An aspartate in a loop, just ahead of a helix, marks this site on an archaeal ArnR1-like winged helix-turn-helix domain-containing protein. Around it lie an exposed phenylalanine, a hydrophobic patch and a helix face bearing glutamates. The binder is a nanobody, numbered sequentially along its chain. All structures and binding effects here are computed predictions, not experimental measurements.

Target sequence: MSEPSFSVDASVLIGEGGVKLLIALRMGATTIEEVARLSGLNERVARAKFNTLQELGLVKEKEGRITLSSKGKTILEEVILECLRT

Starting nanobody: QVQLQESGGGLVQAGGSLRLSCAASGRTIEFYNVGWFRQAPGKEREFVAAISGLTGNTYDADSVKGRFAISRDNAKNTVYLQMNSLKPEDTAVYYCAAVLFFNNPTRDEKYRYWGQGTQVTVSS

Predicted starting complex, target first:
């Protein structure tokens, strides 16, 4: 019996590293270099995760600056609340 | 907190159909994976179907593929499981469950919130 295929879902590829990237943007980072430094990711990984988050509509890039989208702000609040629950 | 309430279970003859609903409250389920799991007496709980929180991708167990369809209505904060061509082997308690979007939607050990379950009984 084959198990369900899951390796393609972009939302899972975000992982905790992607959450740390969102947090860095919330803290005011505006470049991939700043995000990588704040999240503990190397720049190549940070760019890959940013691209996935952008595809999902959670982040945006305008005139060389990267930021959270409105949807990104909302979902980050939900994630933070889940992490604080005991 | 996310609270989940299943409904739509019942007794149905083989070949029949049922639609299960999983109504969520407390928070929007848009960012959650929502899955259906089932457990028959004396058996391990097994995965049935799931819908991913952000992507909307759906996943089905091989045993229900082509017969069951999962869907989500974000406006009603509700997930549905349409069950067609039901067989006696589908008899079980069906549980709705939810977990944040970045978890594997097919693994029951990843799910944080669970409903109380709804009984589905398929008679021959």
């Amino acid at each position: 019996m084959s198990e369900p295929s899951f390796s393609v879902d972009a939302s899972v590829l975000i992982g905790e590293g992607g959450v740390k990237l969102l947090i860095a943007l919330r803290m005011g980072a505006t470049t991939i270099e700043e995000v990588a430094r704040l999240s503990g990711l190397n720049e190549r990984v940070a760019r890959a995760k940013f691209n996935t988050l952008q595809e999902l509509g959670l982040v945006k890039e305008k005139e060389g600056r990267i930021t959270l989208s409105s949807k990104g702000k909302t979902i980050l609040e939900e994630v933070i609340l889940e992490c604080l629950r005991t | 907190q996310v609270q989940l309430q299943e409904s739509g279970g019942g007794l149905v003859q083989a070949g029949g159909s049922l639609r299960l609903s999983c109504a969520a409250s407390g928070r929007t389920i848009e960012f959650y994976n929502v899955g259906w799991f089932r457990q028959a007496p004396g058996k391990e709980r097994e995965f049935v179907a799931a819908i991913s929180g952000l992507t909307g991708n759906t996943y089905d167990a091989d045993s229900v593929k082509g017969r069951f369809a999962i869907s989500r209505d974000n406006a009603k904060n509700t997930v549905y499981l349409q069950m067609n061509s039901l067989k006696p082997e589908d008899t079980a308690v069906y549980y709705c469950a939810a977990v944040l979007f970045f978890n594997n939607p097919t693994r029951d050990e990843k799910y944080r919130y669970w409903g109380q379950g709804t009984q589905v009984t398929v008679s021959s």

In the starting model, the binder's CDR2 loop surrounds that aspartate, target Asp9. CDR1 meets the helix carrying target Ile75, Glu78 and Glu82, and CDR3 spans the surface from target Phe6 to Glu82. Each candidate adds a mutation to the parent sequence, meaning the best nanobody so far, and is compared with it.

Does S52D hurt the nanobody's binding?

Result: Yes, predicted binding falls sharply. Binder Ser52, in CDR2, hydrogen-bonds to target Asp9 and Ser11, whereas the mutant cannot be placed reliably. Aspartate probably fails because it replaces a hydrogen-bond donor with a negative charge beside another.

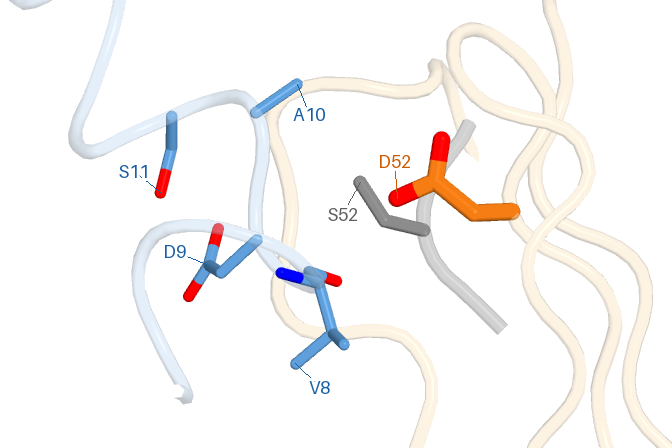
S52D near target Asp9 and Ser11, with the old side chain gray, the new one orange and target residues blue. These views use one predicted model apiece and draw its polar contacts as dashes; a bond that most other predictions lack is treated as absent in the text.

Does the R112F candidate show enhanced affinity over the parent sequence?

Result: No, predicted affinity is diminished. Binder Arg112, in CDR3, forms a salt bridge with target Glu82 and lies against Arg85. The mutant's placement is uncertain, but a bulky aromatic ring may suit this charged surface poorly.

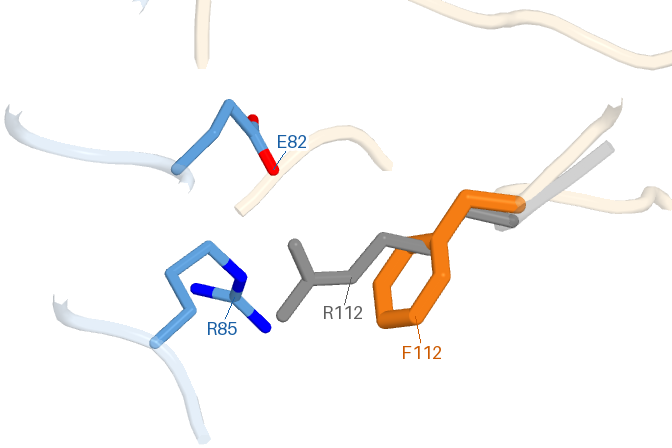
R112F beside target Glu82 and Arg85.

What is the call on L54R: keep, cut or indifferent?

Result: Cut; modelled binding is far worse. Binder Leu54, in CDR2, nestles against target Ser11 and Ile75. No dependable arrangement emerges with arginine, whose long, charged side chain is plausibly unwelcome on a largely hydrophobic patch near target Lys71.

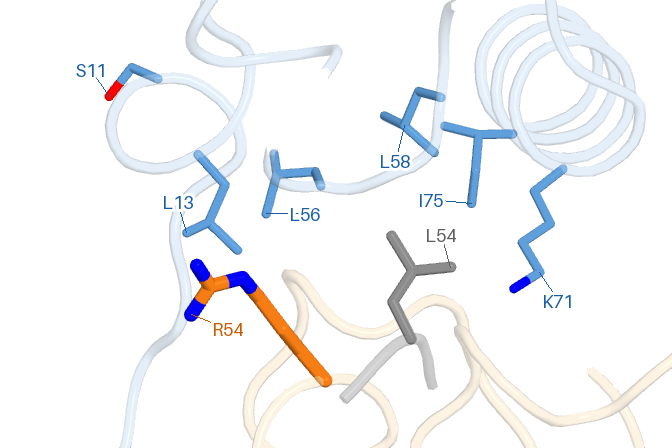
L54R among target Ser11, Leu56, Lys71 and Ile75.

Does T55S do anything to binding at all?

Result: Yes, it is predicted to weaken it. Binder Thr55, in CDR2, both hydrogen-bonds to target Asp9 and rests against it. Serine retains the hydroxyl, yet the complex becomes uncertain. Threonine's methyl group may help fill the space or orient that hydroxyl.

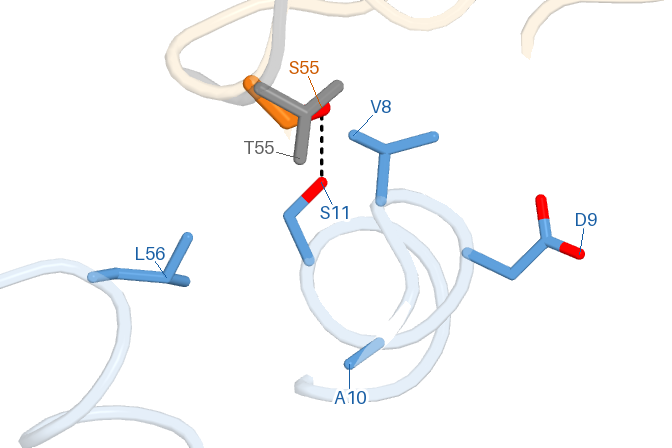
T55S near target Asp9 and Ser11.

Does F101I harm binding?

Result: No, predicted binding is essentially unchanged. Binder Phe101, in CDR3, touches target Ser11 and Ile75 and hydrogen-bonds to Ser11 through its backbone. Isoleucine preserves that bond and the Ile75 contact. Neighboring binder Phe102 now reaches both target residues, perhaps offsetting contacts lost in CDR2. The parent sequence keeps phenylalanine.

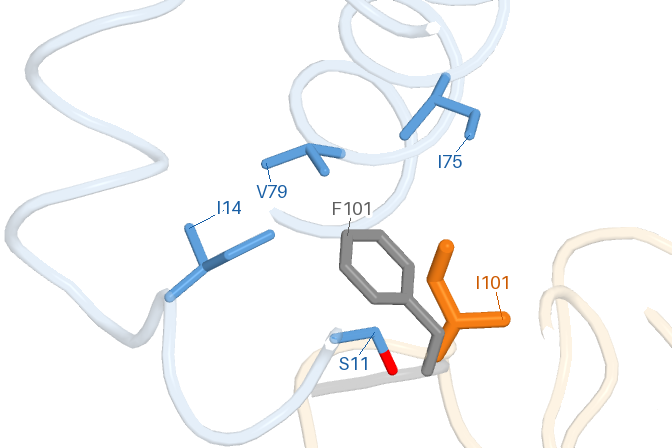
F101I beside target Ser11, Ile14 and Ile75.

Does N104G raise affinity above that of the parent sequence?

Result: No, the computed affinity is lower. Binder Asn104, in CDR3, lies against target Phe6. Glycine has no side chain to offer and may also loosen the loop, though the mutant's position is too uncertain to tell.

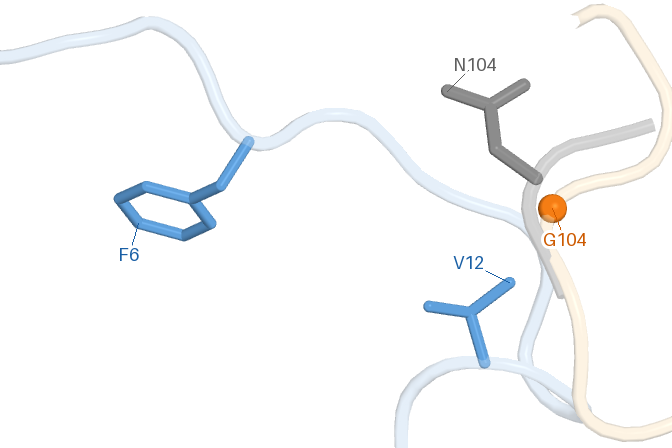
N104G near target Phe6 and Val12.

Should Y32R be kept or cut, or does it not matter?

Result: Keep; predicted binding improves. Binder Tyr32, in CDR1, hydrogen-bonds to target Glu78 and Glu82, and arginine forms salt bridges with both. These glutamates sit a helical turn apart, so a positive group between them likely outweighs the loss of binder Tyr113's hydrogen bond to target Glu82. Y32R joins the parent sequence.

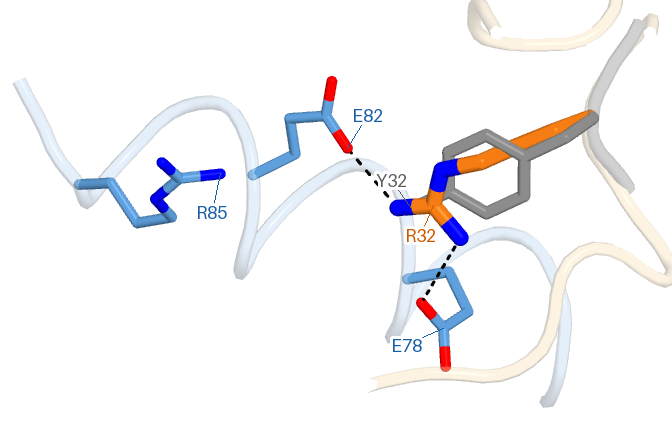
Y32R with target Glu78, Glu82 and Arg85.

Does F101A affect binding at all?

Result: Not really, it is neutral in the model. Alanine gives up the binder's contact from this position to target Ile75 but retains the backbone hydrogen bond to Ser11. CDR2 loses some contacts while binder Phe31, Leu100 and Phe102 gain others. As with isoleucine, the ring appears dispensable, although the mutation is not adopted.

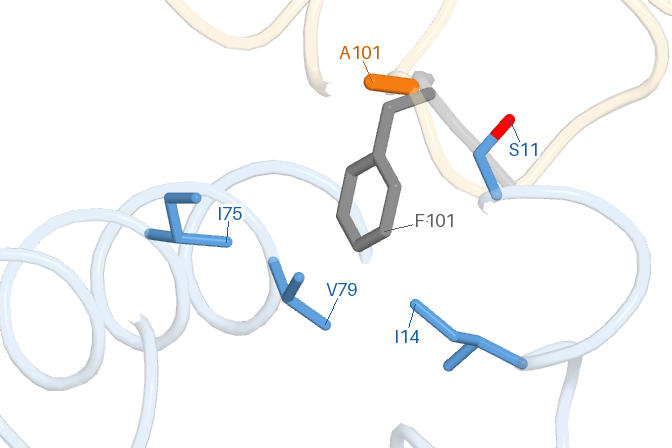
F101A beside target Ser11, Ile14 and Ile75.

Does T106S hurt binding?

Result: Yes, binding is predicted to suffer. Binder Thr106, in CDR3, has no lasting contact with the target, while serine touches target Phe6, as does binder framework residue Phe47. These added contacts do not explain the decline.

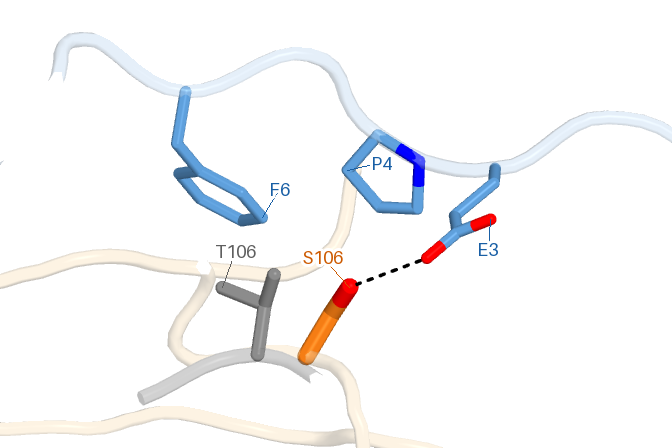
T106S near target Glu3, Pro4 and Phe6.

Does the L54F candidate have greater affinity than the parent sequence?

Result: No, modelled affinity is reduced. Binder Leu54 meets target Ser11 and Ile75, but phenylalanine lies against target Leu56, Leu58 and Lys71 instead, and binder Phe31 loses touch with target Thr74. Together with L54R, this suggests that fit matters here and hydrophobicity alone is insufficient.

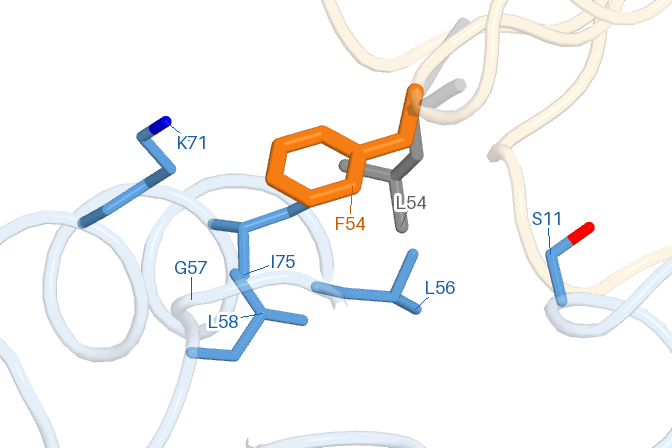
L54F among target Ser11, Leu56, Leu58, Lys71 and Ile75.

What is the verdict on F31K: keep, cut or indifferent?

Result: Cut; predicted binding worsens greatly. Binder Phe31, in CDR1, covers target Thr74, Ile75 and Glu78, and the lysine mutant finds no convincing placement. Despite the nearby glutamate, this spot seems to need a broad nonpolar surface more than a positive charge.

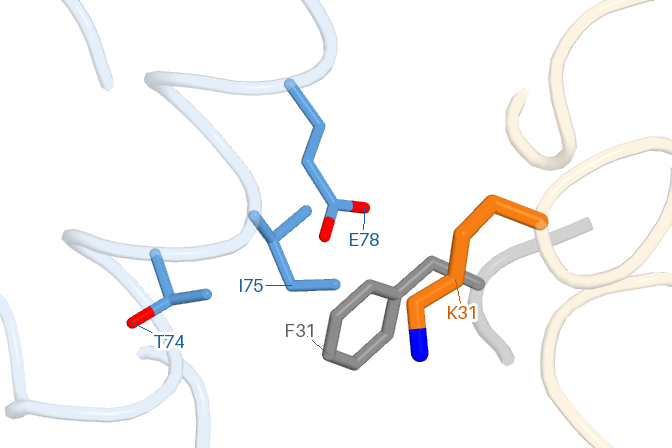
F31K beside target Thr74, Ile75 and Glu78.

Does R32P make any difference to binding?

Result: Yes, it weakens predicted binding severely. Proline cannot reproduce binder Arg32's salt bridges to target Glu78 and Glu82, and the modelled complex is unreliable. Its backbone constraint may also distort CDR1.

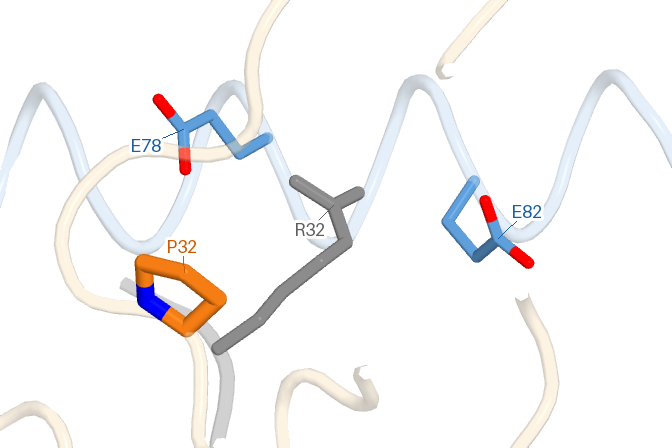
R32P near target Glu78 and Glu82.

Does R112A damage binding?

Result: No, computed binding stays about level. Binder Arg112 forms a salt bridge with target Glu82, whereas alanine only grazes Glu82 and Arg85. Binder Tyr113 regains its hydrogen bond to that glutamate, which may compensate. The bridge looks optional in this parent sequence, hinting that R112F's trouble was its bulk. Arginine stays.

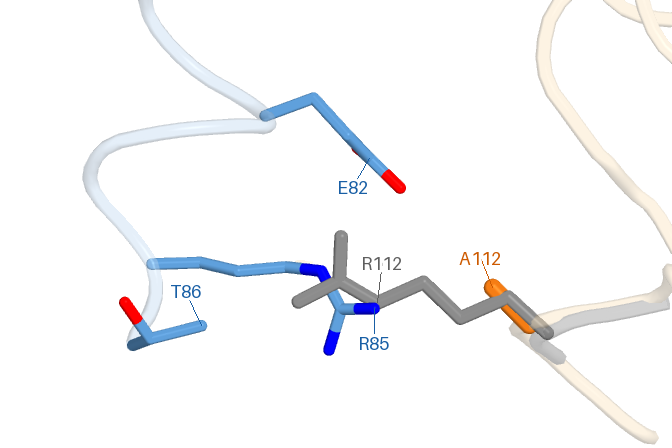
R112A near target Glu82, Arg85 and Thr86.

Does P105I enhance affinity relative to the parent sequence?

Result: No, the expected affinity drops. Binder Pro105, in CDR3, only brushes target Val12, and isoleucine only brushes Ser7. Over in CDR2, binder Leu54 loses target Ser11 and Ile75, and binder Thr55 no longer rests against target Asp9. Proline may shape the loop in a way that seats the whole nanobody.

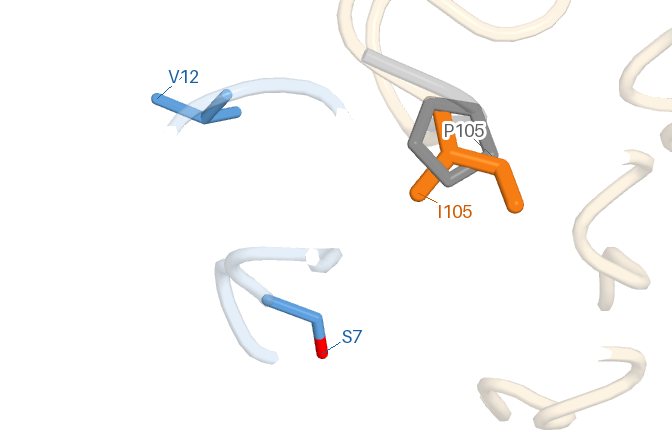
P105I near target Ser7 and Val12.

Is N57R one to keep, one to cut or a matter of indifference?

Result: Keep; modelled binding improves. Binder Asn57, in CDR2, hydrogen-bonds to target Asp9. The longer arginine instead hydrogen-bonds to target Ser7, including its backbone, which may secure the target's loop. Its charge could also suit nearby Asp9, although no salt bridge appears. The parent sequence now carries Y32R/N57R.

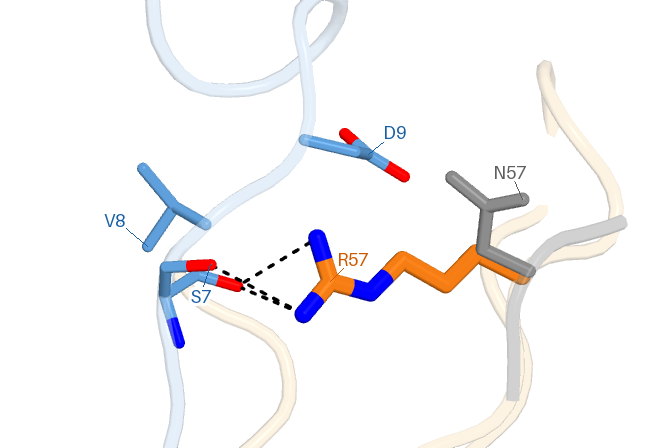
N57R beside target Ser7, Val8 and Asp9.

Does R112T do anything to binding?

Result: Not really, the predicted effect is neutral. In this parent sequence, binder Arg112 only skims target Glu82 and Arg85, and threonine likewise skims Glu82. As with alanine, a small side chain seems acceptable, but nothing is gained and arginine remains.

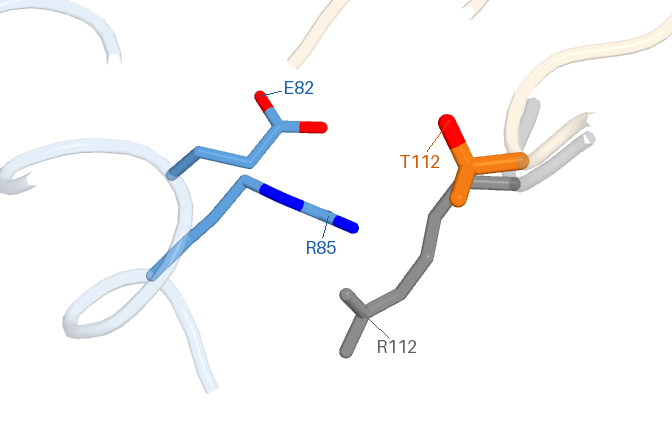
R112T near target Glu82 and Arg85.

Does P105N impair binding?

Result: Yes, binding is worse in the model. Asparagine gives up proline's faint touch on target Val12. Elsewhere in CDR3, binder Leu100 loses target Val79 and binder Phe102 loses target Gly15. With both polar and hydrophobic replacements faring worse, proline's likely contribution is backbone shape.

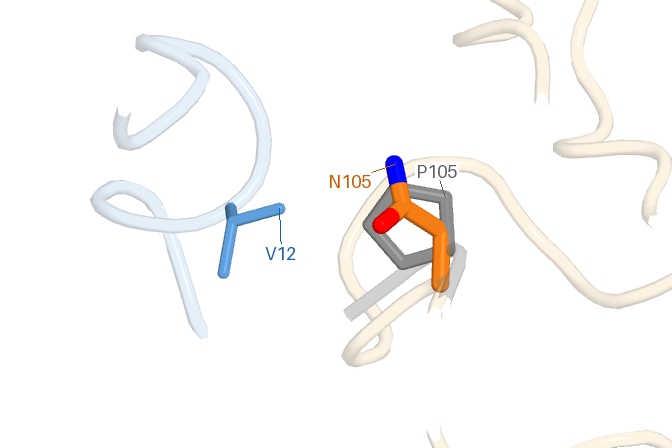
P105N near target Val12.

Does the N103K candidate show higher affinity than the parent sequence?

Result: Yes, predicted affinity is enhanced. Binder Asn103, in CDR3, makes only glancing contact with target Val12. Lysine reaches target Glu16 and forms a salt bridge, probably giving the loop an additional anchor. Binder Arg57 also settles against target Asp9. N103K is carried forward.

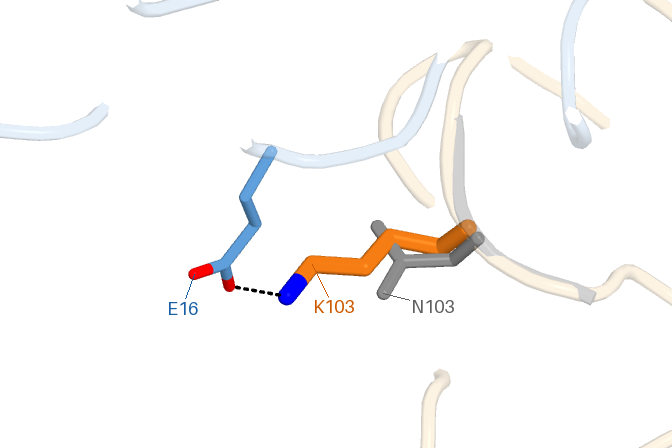
N103K with target Glu16.

What is the call on R32W: keep, cut or indifferent?

Result: Cut; computed binding worsens. Tryptophan lies against target Glu82 but forfeits binder Arg32's salt bridges to Glu78 and Glu82. Binder Arg27 picks up a bridge to Glu82, while binder Phe31, Leu54 and Leu100 lose contacts along the same helix. Compared with tyrosine, proline and tryptophan, arginine seems the best match for the paired acids.

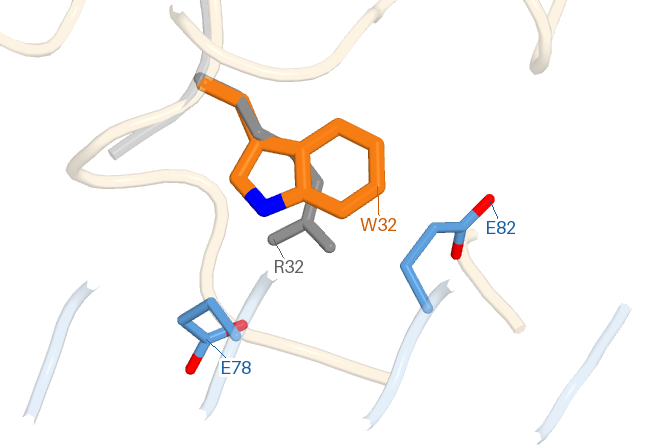
R32W beside target Glu78 and Glu82.

The best design overall carries Y32R/N57R/N103K. It is predicted to bind far better than the starting nanobody, with moderate confidence in the modelled interface.

Final nanobody: QVQLQESGGGLVQAGGSLRLSCAASGRTIEFRNVGWFRQAPGKEREFVAAISGLTGRTYDADSVKGRFAISRDNAKNTVYLQMNSLKPEDTAVYYCAAVLFFKNPTRDEKYRYWGQGTQVTVSS

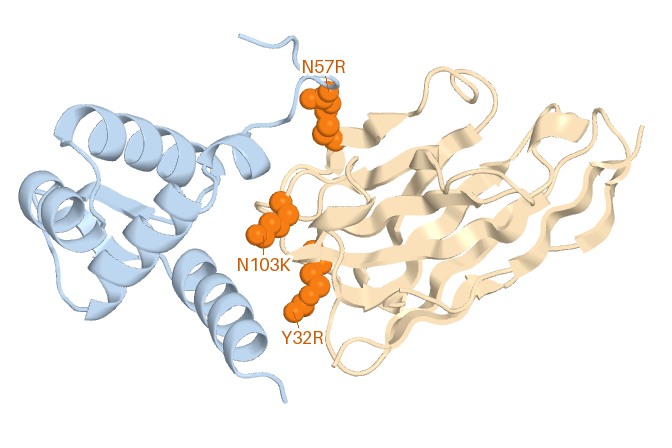
The whole final complex, with the target pale blue, the binder pale orange and the side chains that differ from the start as orange spheres.

For this target, the predictions favor long, positive side chains around a closely fitted hydrophobic center. On the binder, Arg32 pairs with target Glu78 and Glu82, Lys103 pairs with target Glu16, and Arg57 reaches the backbone of target Ser7 while resting against Asp9. The center is best served by binder Phe31 over target Thr74 and Ile75, and binder Leu54 against target Ser11 and Ile75. Target Asp9 suits the hydroxyls of binder Ser52 and Thr55.

In CDR3, the predictions favor retaining binder Asn104, Pro105 and Thr106, possibly for loop shape. Binder position 101 tolerates smaller nonpolar residues, and position 112 tolerates alanine or threonine. The models argue against an acid at binder position 52, positive charge at 31 or 54, phenylalanine at 54 or 112, proline or tryptophan at 32, and even the modest trim from threonine to serine at 55 or 106.